The target is a helix-turn-helix domain-containing protein from Bacillus.

Target sequence: MYATICLKKGFTNACLRVLKCRLGDVLKEYDMTISDIAENTNLSERRLNDYVDGIKTTMTMNVAMTVAKTIGCHIEDLFVWEDS

Starting nanobody, numbered sequentially rather than by an antibody scheme: EVQLVESGGGLVQAGGSLRLSCAASGFTLSIYDVDWYRQAPGKQRVVVASISSGGGTSYSNSVKGRFTISRDNAKNTVYLQMNSLKPEDTAVYYCAALYEDDYYVTDTEYWGQGTQVTVSS

Modelled complex:
């Protein structure tokens, strides 16, 4: 299912994995809605709902940066990370 | 000219079936995610079925088990098979095509004009 690769030296020994997307939770924390994100970006409400509903769990860096900047949160706040 | 065109709507008795078509021209539908929406009189437009470019499907709870979304990329068309229709399914049905671009973080979206479905009791 996944290949777990933990690089030594110059990279941490941490094997970072995203377990799920927290977009729905972060929106509640910041008192924002899907519509607030869609109106201030070029992302569709359909895509944003997929993250909230758990249909999609990962984002590319460009998408994550855009969403986090729009909300005013840190990128890492958008995800639940596996302990490593 | 870029178009999405719905067809196949009409009047049907409760318990009957209809198949809606969403045909694209002027662009290749195969790379788009496609949603079927419906809007009942006096209500907001809501999604009822979705199919991704990769073939994954999802349905609202109100239509699960009764409606089936499918795509035929050779015909540049998405279908909504609606079985066991109820008066509550009466609405204008719209298809929408979405292409998600992660590089520019820009979604491209096309909508059809809608097709009326009326389910009589």
């Amino acid at each position: 299912m996944y290949a777990t690769i933990c690089l030594k030296k110059g990279f941490t020994n941490a094997c970072l994995r995203v377990l799920k997307c927290r977009l729905g939770d972060v929106l509640k924390e910041y008192d924002m809605t899907i519509s607030d994100i869609a109106e201030n970006t070029n992302l569709s409400e359909r895509r944003l709902n997929d993250y909230v509903d758990g249909i999609k769990t990962t984002m590319t860096m460009n998408v994550a940066m855009t969403v986090a900047k729009t909300i005013g949160c840190h990128i890492e706040d958008l995800f639940v990370w596996e302990d490593s | 000219e870029v178009q999405l065109v719905e067809s196949g709507g009409g009047l049907v008795q409760a318990g009957g079936s209809l198949r809606l078509s969403c045909a694209a021209s002027g662009f290749t539908l195969s790379i788009y995610d496609v949603d079927w929406y419906r809007q009942a009189p006096g209500k907001q437009r809501v999604v009822v079925a979705s199919i991704s470019s990769g073939g994954g499907t999802s349905y609202s709870n109100s239509v699960k088990g009764r409606f089936t979304i499918s795509r035929d990329n050779a015909k540049n068309t998405v279908y909504l098979q609606m079985n066991s229709l109820k008066p509550e399914d009466t609405a204008v049905y719209y298809c929408a095509a979405l292409y998600e671009d992660d590089y520019y973080v820009t979604d491209t979206e096309y909508w059809g004009q809608g097709t009326q479905v009326t389910v009589s009791s």

All structures and changes in binding described here are computed predictions, not laboratory measurements.

## Mutant 1

Swapping the binder's D to W at position 102 and Y to S at position 103 is computed to be strongly unfavorable. In the starting design, these CDR3 loop residues both touch the target: D102 forms a salt bridge with its R47 and rests against its T60 and V63, while the Y103 backbone hydrogen-bonds to its N62. The mutant cannot be placed reliably. Tryptophan's bulk and lack of charge may be responsible, but the two swaps cannot be separated.

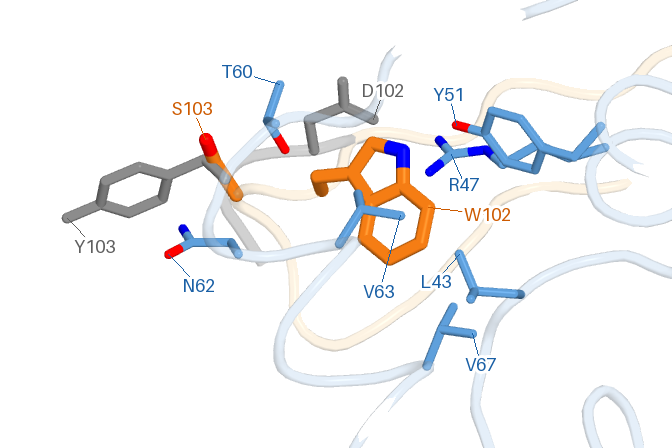
D102W and Y103S overlaid on the earlier pose, with old side chains gray, new ones orange, and target residues, including R47, T60, N62 and V63, blue. Throughout, dashed lines are the polar contacts of just the one model drawn; the text goes by what most predictions agree on, which may be fewer bonds.

## Mutant 2

With E to Q at position 100 and V to N at position 105, the nanobody is far less likely to bind, by the model. No dependable complex emerges. Glutamine cannot keep E100's salt bridges to target R47 and K56, and polar asparagine probably suits V105's partly hydrophobic site, among target L43, N62, V63 and T66, poorly.

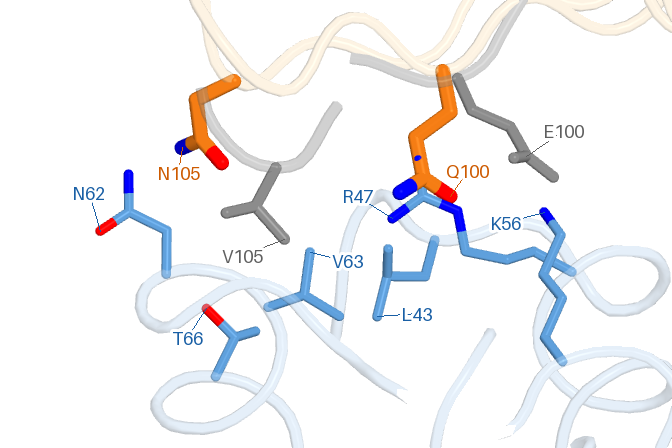
V105N and E100Q overlaid on the earlier pose, with target L43, R47, K56 and V63.

## Mutant 3

Y to T at position 103 with D to E at position 107 is computed to be highly unfavorable, and the binder's placement becomes uncertain. D107 normally hydrogen-bonds to target N42 and S44, lies against L43 and pairs with R47. Glutamate keeps the charge, but its extra carbon may overshoot this network.

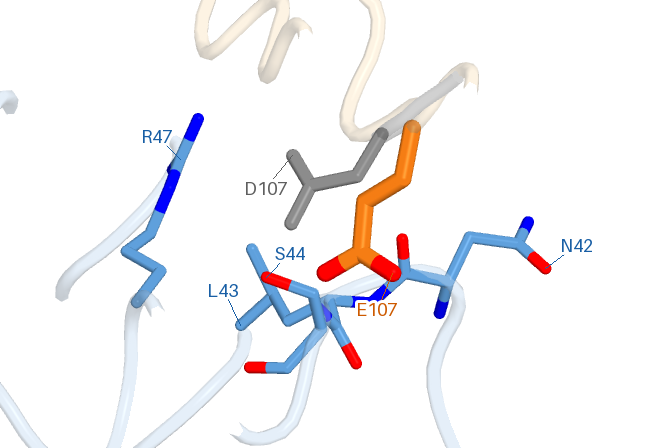
D107E overlaid on the earlier pose, with target N42, L43, S44 and R47.

## Mutant 4

Y to F at position 32 and D to N at position 35, both in CDR1, make binding more likely, by the model, and this mutant becomes the baseline, the design that further swaps build on. Position 32 has no consistent target contact before or after, and position 35 gives up its salt bridge to target R46. The contacts do not explain the gain.

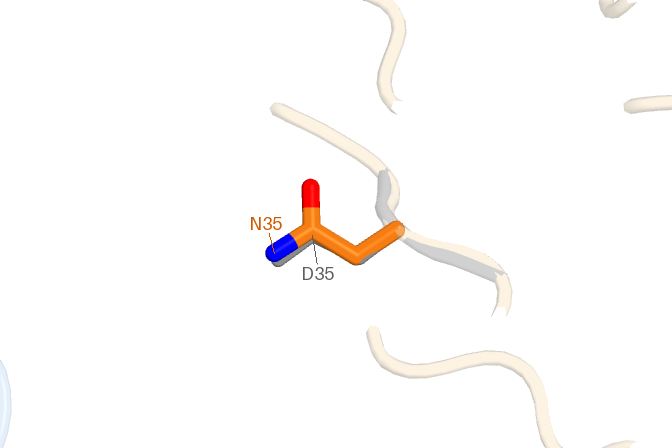
D35N with the old binder overlaid on the new pose and no target residue near enough to draw.

## Mutant 5

Relative to the new baseline, L to W at position 98 with E to Y at position 100 is computed to be unfavorable. W98 leans on target R46 as leucine does. Y100 hydrogen-bonds to target R46, D50 and the R47 backbone, but forfeits E100's salt bridges to R46, R47 and K56. This basic patch seems to prefer an acid.

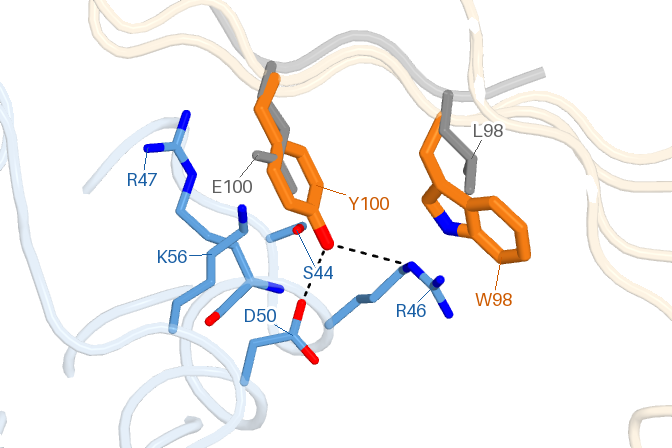
E100Y and L98W beside target R46, R47, D50 and K56.

## Mutant 6

By the model, binding is much less likely after V to F at position 105 and E to Q at position 109. Q109 still touches target R46 but loses the salt bridge. F105 keeps valine's neighbors and reaches target N42, while the backbone bonds from binder Y103 and D107 disappear. New contacts arise at target D50 and I55, suggesting that the larger ring shifts the binder.

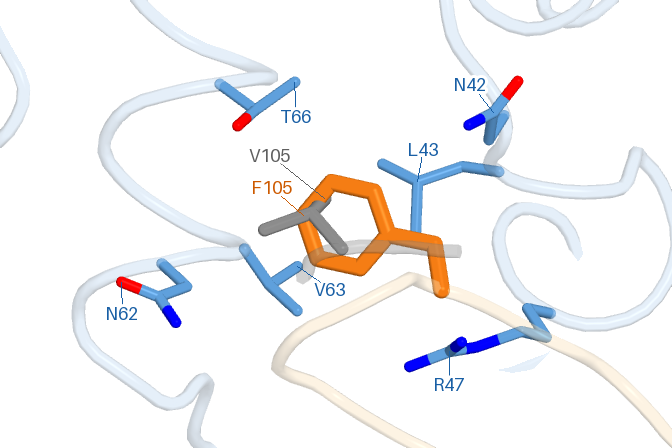
V105F among target N42, L43, N62, V63 and T66.

## Mutant 7

Y to E at position 103 plus V to G at position 105 is computed to be very unfavorable. There is no trustworthy pose to inspect, but glycine removes the side chain that meets target L43 and V63, and it may also loosen the loop.

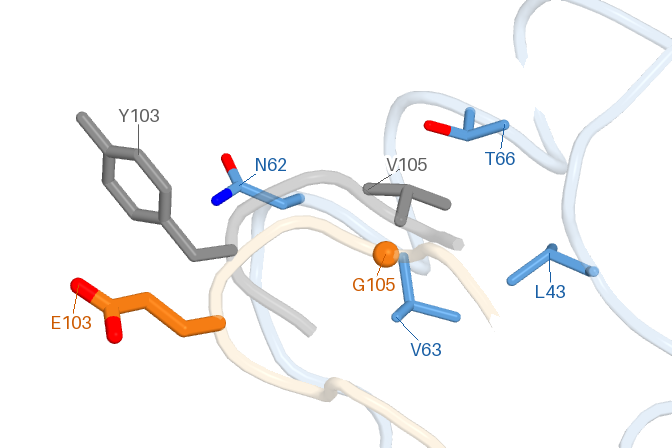
V105G and Y103E with target L43, N62, V63 and T66.

## Mutant 8

V to R at position 105 and D to G at position 107 leave the nanobody far less likely to bind, by the model. It finds no convincing position on the target. Plausibly, arginine is too long and charged for valine's site, while glycine removes the carboxylate that holds target S44 and R47.

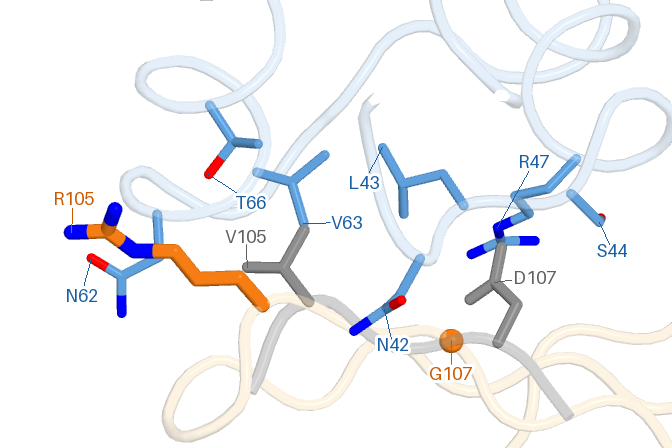
V105R and D107G with target L43, S44, R47 and V63.

## Mutant 9

The pairing of D to Y at position 102 and Y to I at position 103 is computed to be sharply unfavorable. The complex is again uncertain. As in mutant 1, an aromatic ring replaces an acid that pairs with target R47, though the swap at 103 may share the blame.

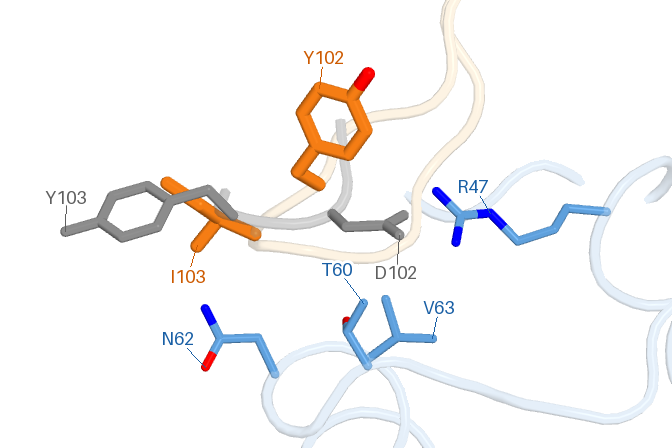
D102Y and Y103I overlaid on the earlier pose, with target R47, T60, N62 and V63.

## Mutant 10

E to I at position 100 and D to I at position 107 make binding much less likely, by the model. No reliable arrangement results, probably because hydrocarbon side chains cannot replace the two acids' salt bridges to target R46, R47 and K56.

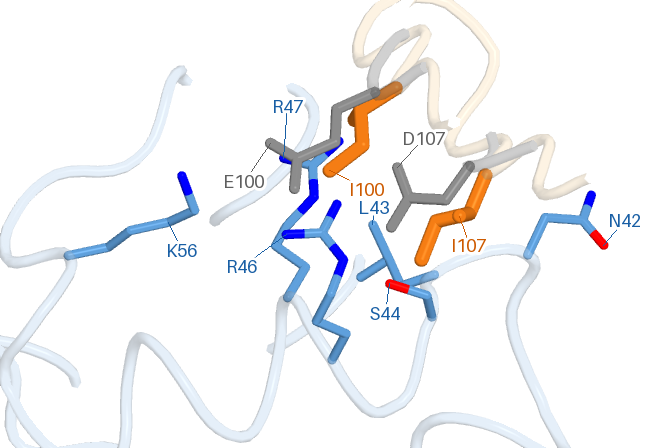
D107I and E100I overlaid on the earlier pose, with target S44, R46, R47 and K56.

## Mutant 11

In CDR2, S to R at position 50 with G to S at position 56 is computed to be favorable, and both swaps join the baseline. Neither original residue touches the target consistently, nor does S56, and binder R50 only grazes target D50 and I55. Elsewhere, binder N35 and the D33 backbone gain hydrogen bonds to target R46, so the benefit may be indirect.

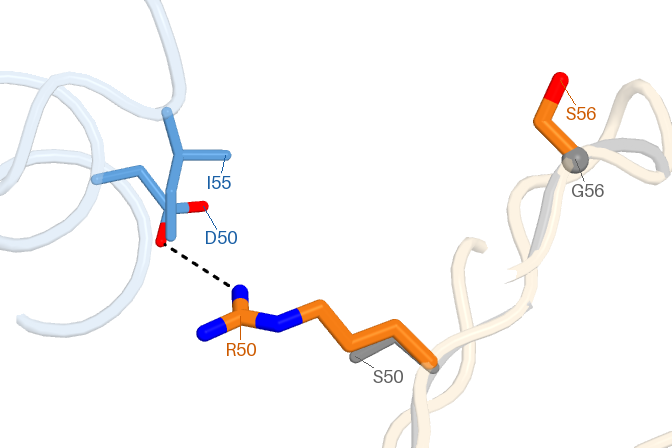
S50R and G56S near target D50 and I55, with the old binder overlaid on the new pose.

## Mutant 12

Against this baseline, A to W at position 96 with Y to L at position 103 is computed to be strongly unfavorable. L103 keeps the backbone bond to target N62. W96 presses against target R46 in place of alanine's backbone hydrogen bond, and binder D33 and N35 lose their bonds to that arginine, which suggests crowding.

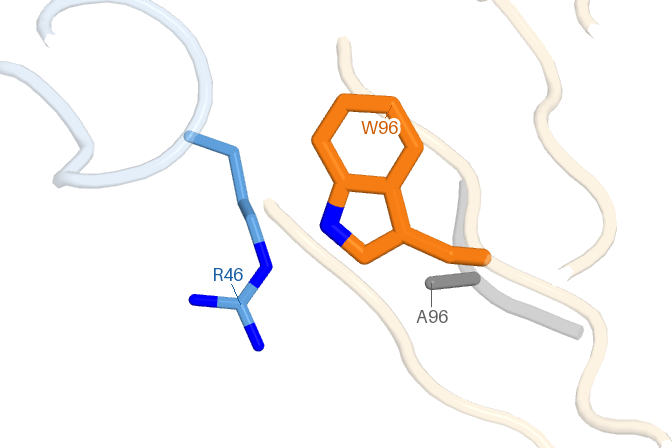
A96W beside target R46.

## Mutant 13

With N to Q at position 35 and D to Q at position 102, binding is far less likely, by the model. The pose is too doubtful to read. Glutamine may be too long to reproduce N35's hydrogen bond to target R46, and it lacks the charge D102 offers target R47.

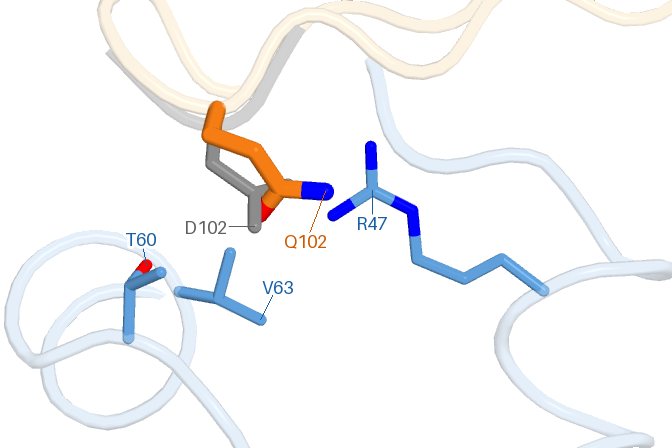
D102Q with target R47, T60 and V63.

## Mutant 14

N to E at position 35 and V to S at position 105 are together computed to be very unfavorable. E35 only brushes target R46 despite their opposite charges. S105 hydrogen-bonds to target N62, V63 and T66 but no longer lies against L43, so the added polar bonds may be a poor trade for valine's nonpolar fit.

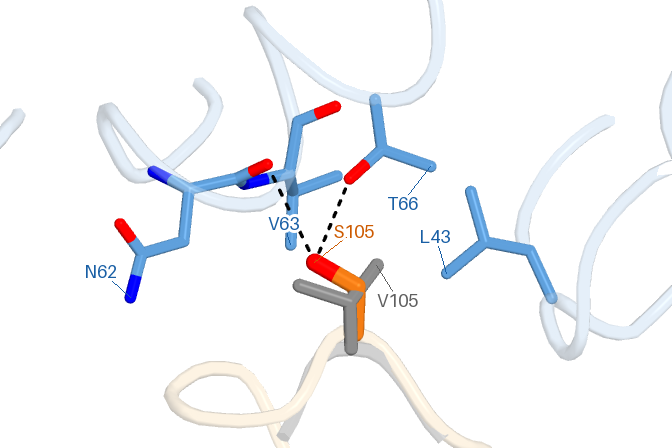
V105S among target L43, N62, V63 and T66.

## Mutant 15

Swapping N to S at position 35 and L to V at position 98 makes binding less likely, by the model. V98 stays against target R46, but S35 hardly reaches it, and the hydrogen bonds from binder positions 33, 35 and 96 vanish. A looser hold on this arginine may explain the decline.

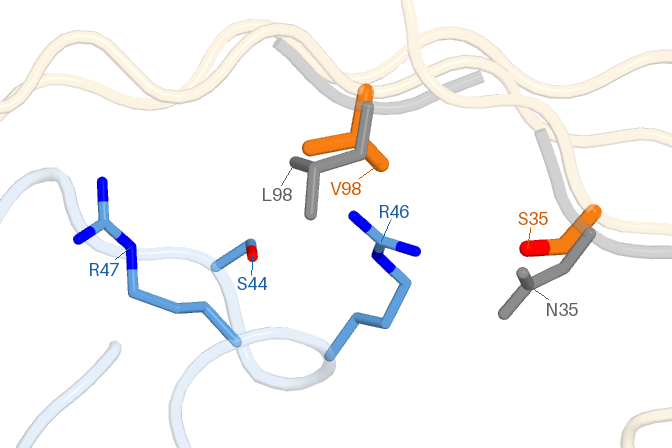
L98V and N35S with target S44, R46 and R47.

## Mutant 16

N to P at position 35 with T to Y at position 106 is computed to be highly unfavorable. Y106 rests on target N42 as threonine does. Proline cannot supply asparagine's hydrogen bond and loses contact with target R46; it may also distort the backbone, since binder D33 and A96 lose their bonds there too.

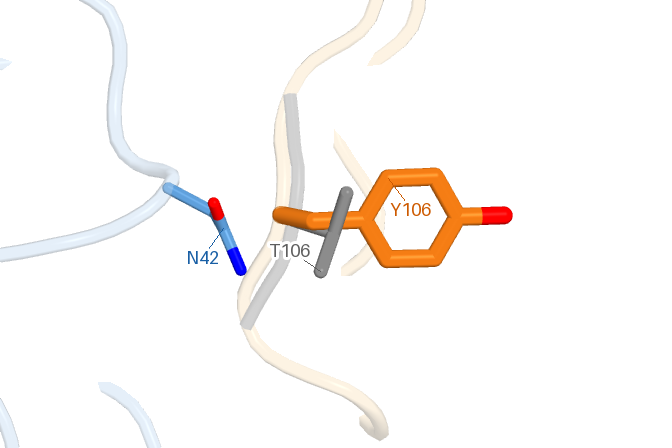
T106Y beside target N42.

## Mutant 17

By the model, the nanobody is less likely to bind with R to V at position 50 and T to S at position 106. V50 makes no lasting contact, and S106 barely reaches target N42. The bonds to target R46 gained in mutant 11 disappear, consistent with an indirect role for binder R50.

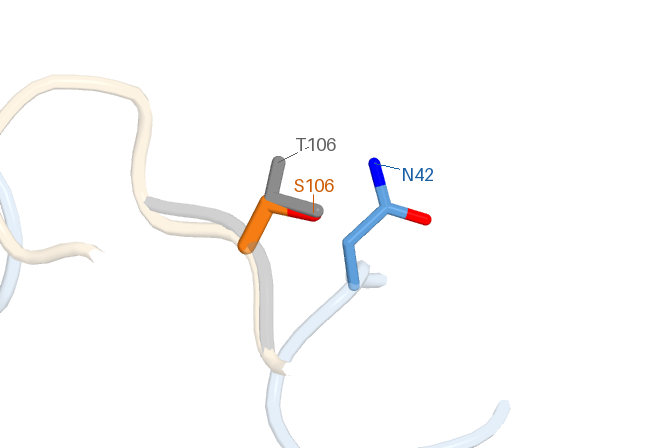
T106S beside target N42.

## Mutant 18

L to D at position 98 plus Y to H at position 103 is computed to be strongly unfavorable. D98 adds a salt bridge to target R46 and H103 keeps the backbone bond to target N62, yet binder D33 and N35 lose their hydrogen bonds to R46. The new acid may displace existing partners, or tyrosine may matter in ways the contacts miss.

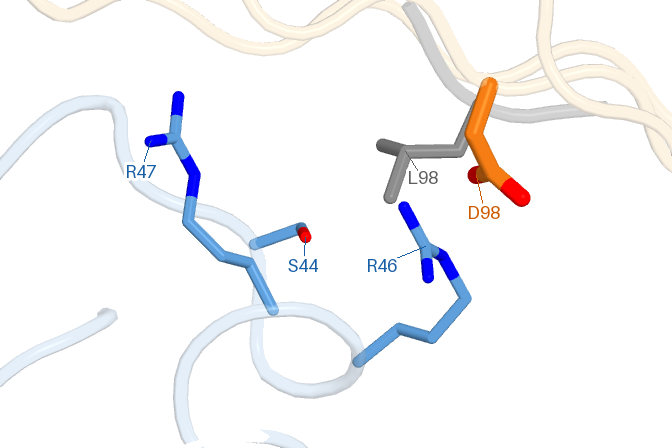
L98D with target S44, R46 and R47.

## Mutant 19

N to D at position 35 and L to N at position 98 make binding more likely, by the model, and both are kept. The restored D35 forms a salt bridge with target R46, while N98 lies against it as leucine does. Binder E100 shifts a salt bridge from target R47 to R46, and D33 and A96 lose their backbone bonds. Since mutant 4 improves while removing D35, this acid's value may depend on its neighbors.

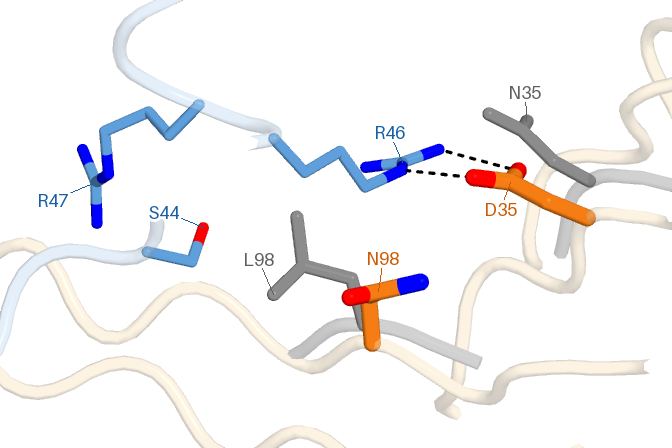
L98N and N35D with target S44, R46 and R47.

## The resulting design

Mutant 19 is the best overall, with a confidently predicted interface, and is far more likely to bind than the start, by the model. Its net swaps are Y to F at position 32, S to R at position 50, G to S at position 56 and L to N at position 98.

Final sequence: EVQLVESGGGLVQAGGSLRLSCAASGFTLSIFDVDWYRQAPGKQRVVVARISSGGSTSYSNSVKGRFTISRDNAKNTVYLQMNSLKPEDTAVYYCAANYEDDYYVTDTEYWGQGTQVTVSS

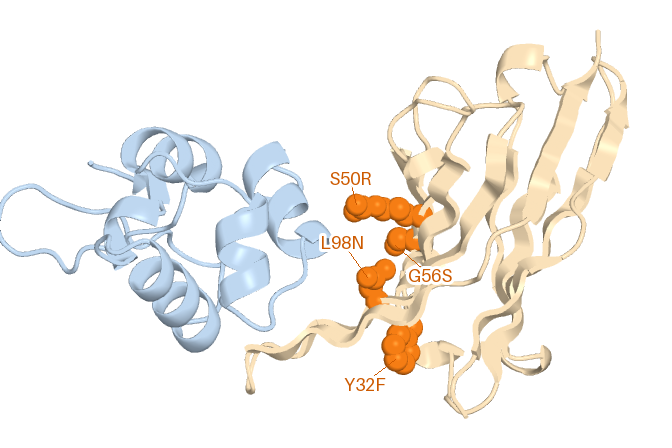
The whole final complex, with the target pale blue, the binder pale orange and side chains that differ from the start as orange spheres.

## What this target wants

Every mutant carries two swaps, so preferences at single positions are inferences. The predictions favor acids facing the target's basic patch: binder D33 and D35 at R46, E100 at R46 and K56, and D102 and D107 at R47. Length seems to matter alongside charge, with aspartate preferred to glutamate at 35 and 107. Nearby, the best design has a neutral asparagine at 98 and an arginine at 50 that pairs with target D50.

The predictions also favor a compact, nonpolar valine at 105 against target L43, N62, V63 and T66, flanked by binder Y103 and T106. They argue against removing the acids at 100, 102 and 107, adding bulk at 96, placing proline at 35, or making 105 larger, smaller or polar, even when the swap creates new contacts.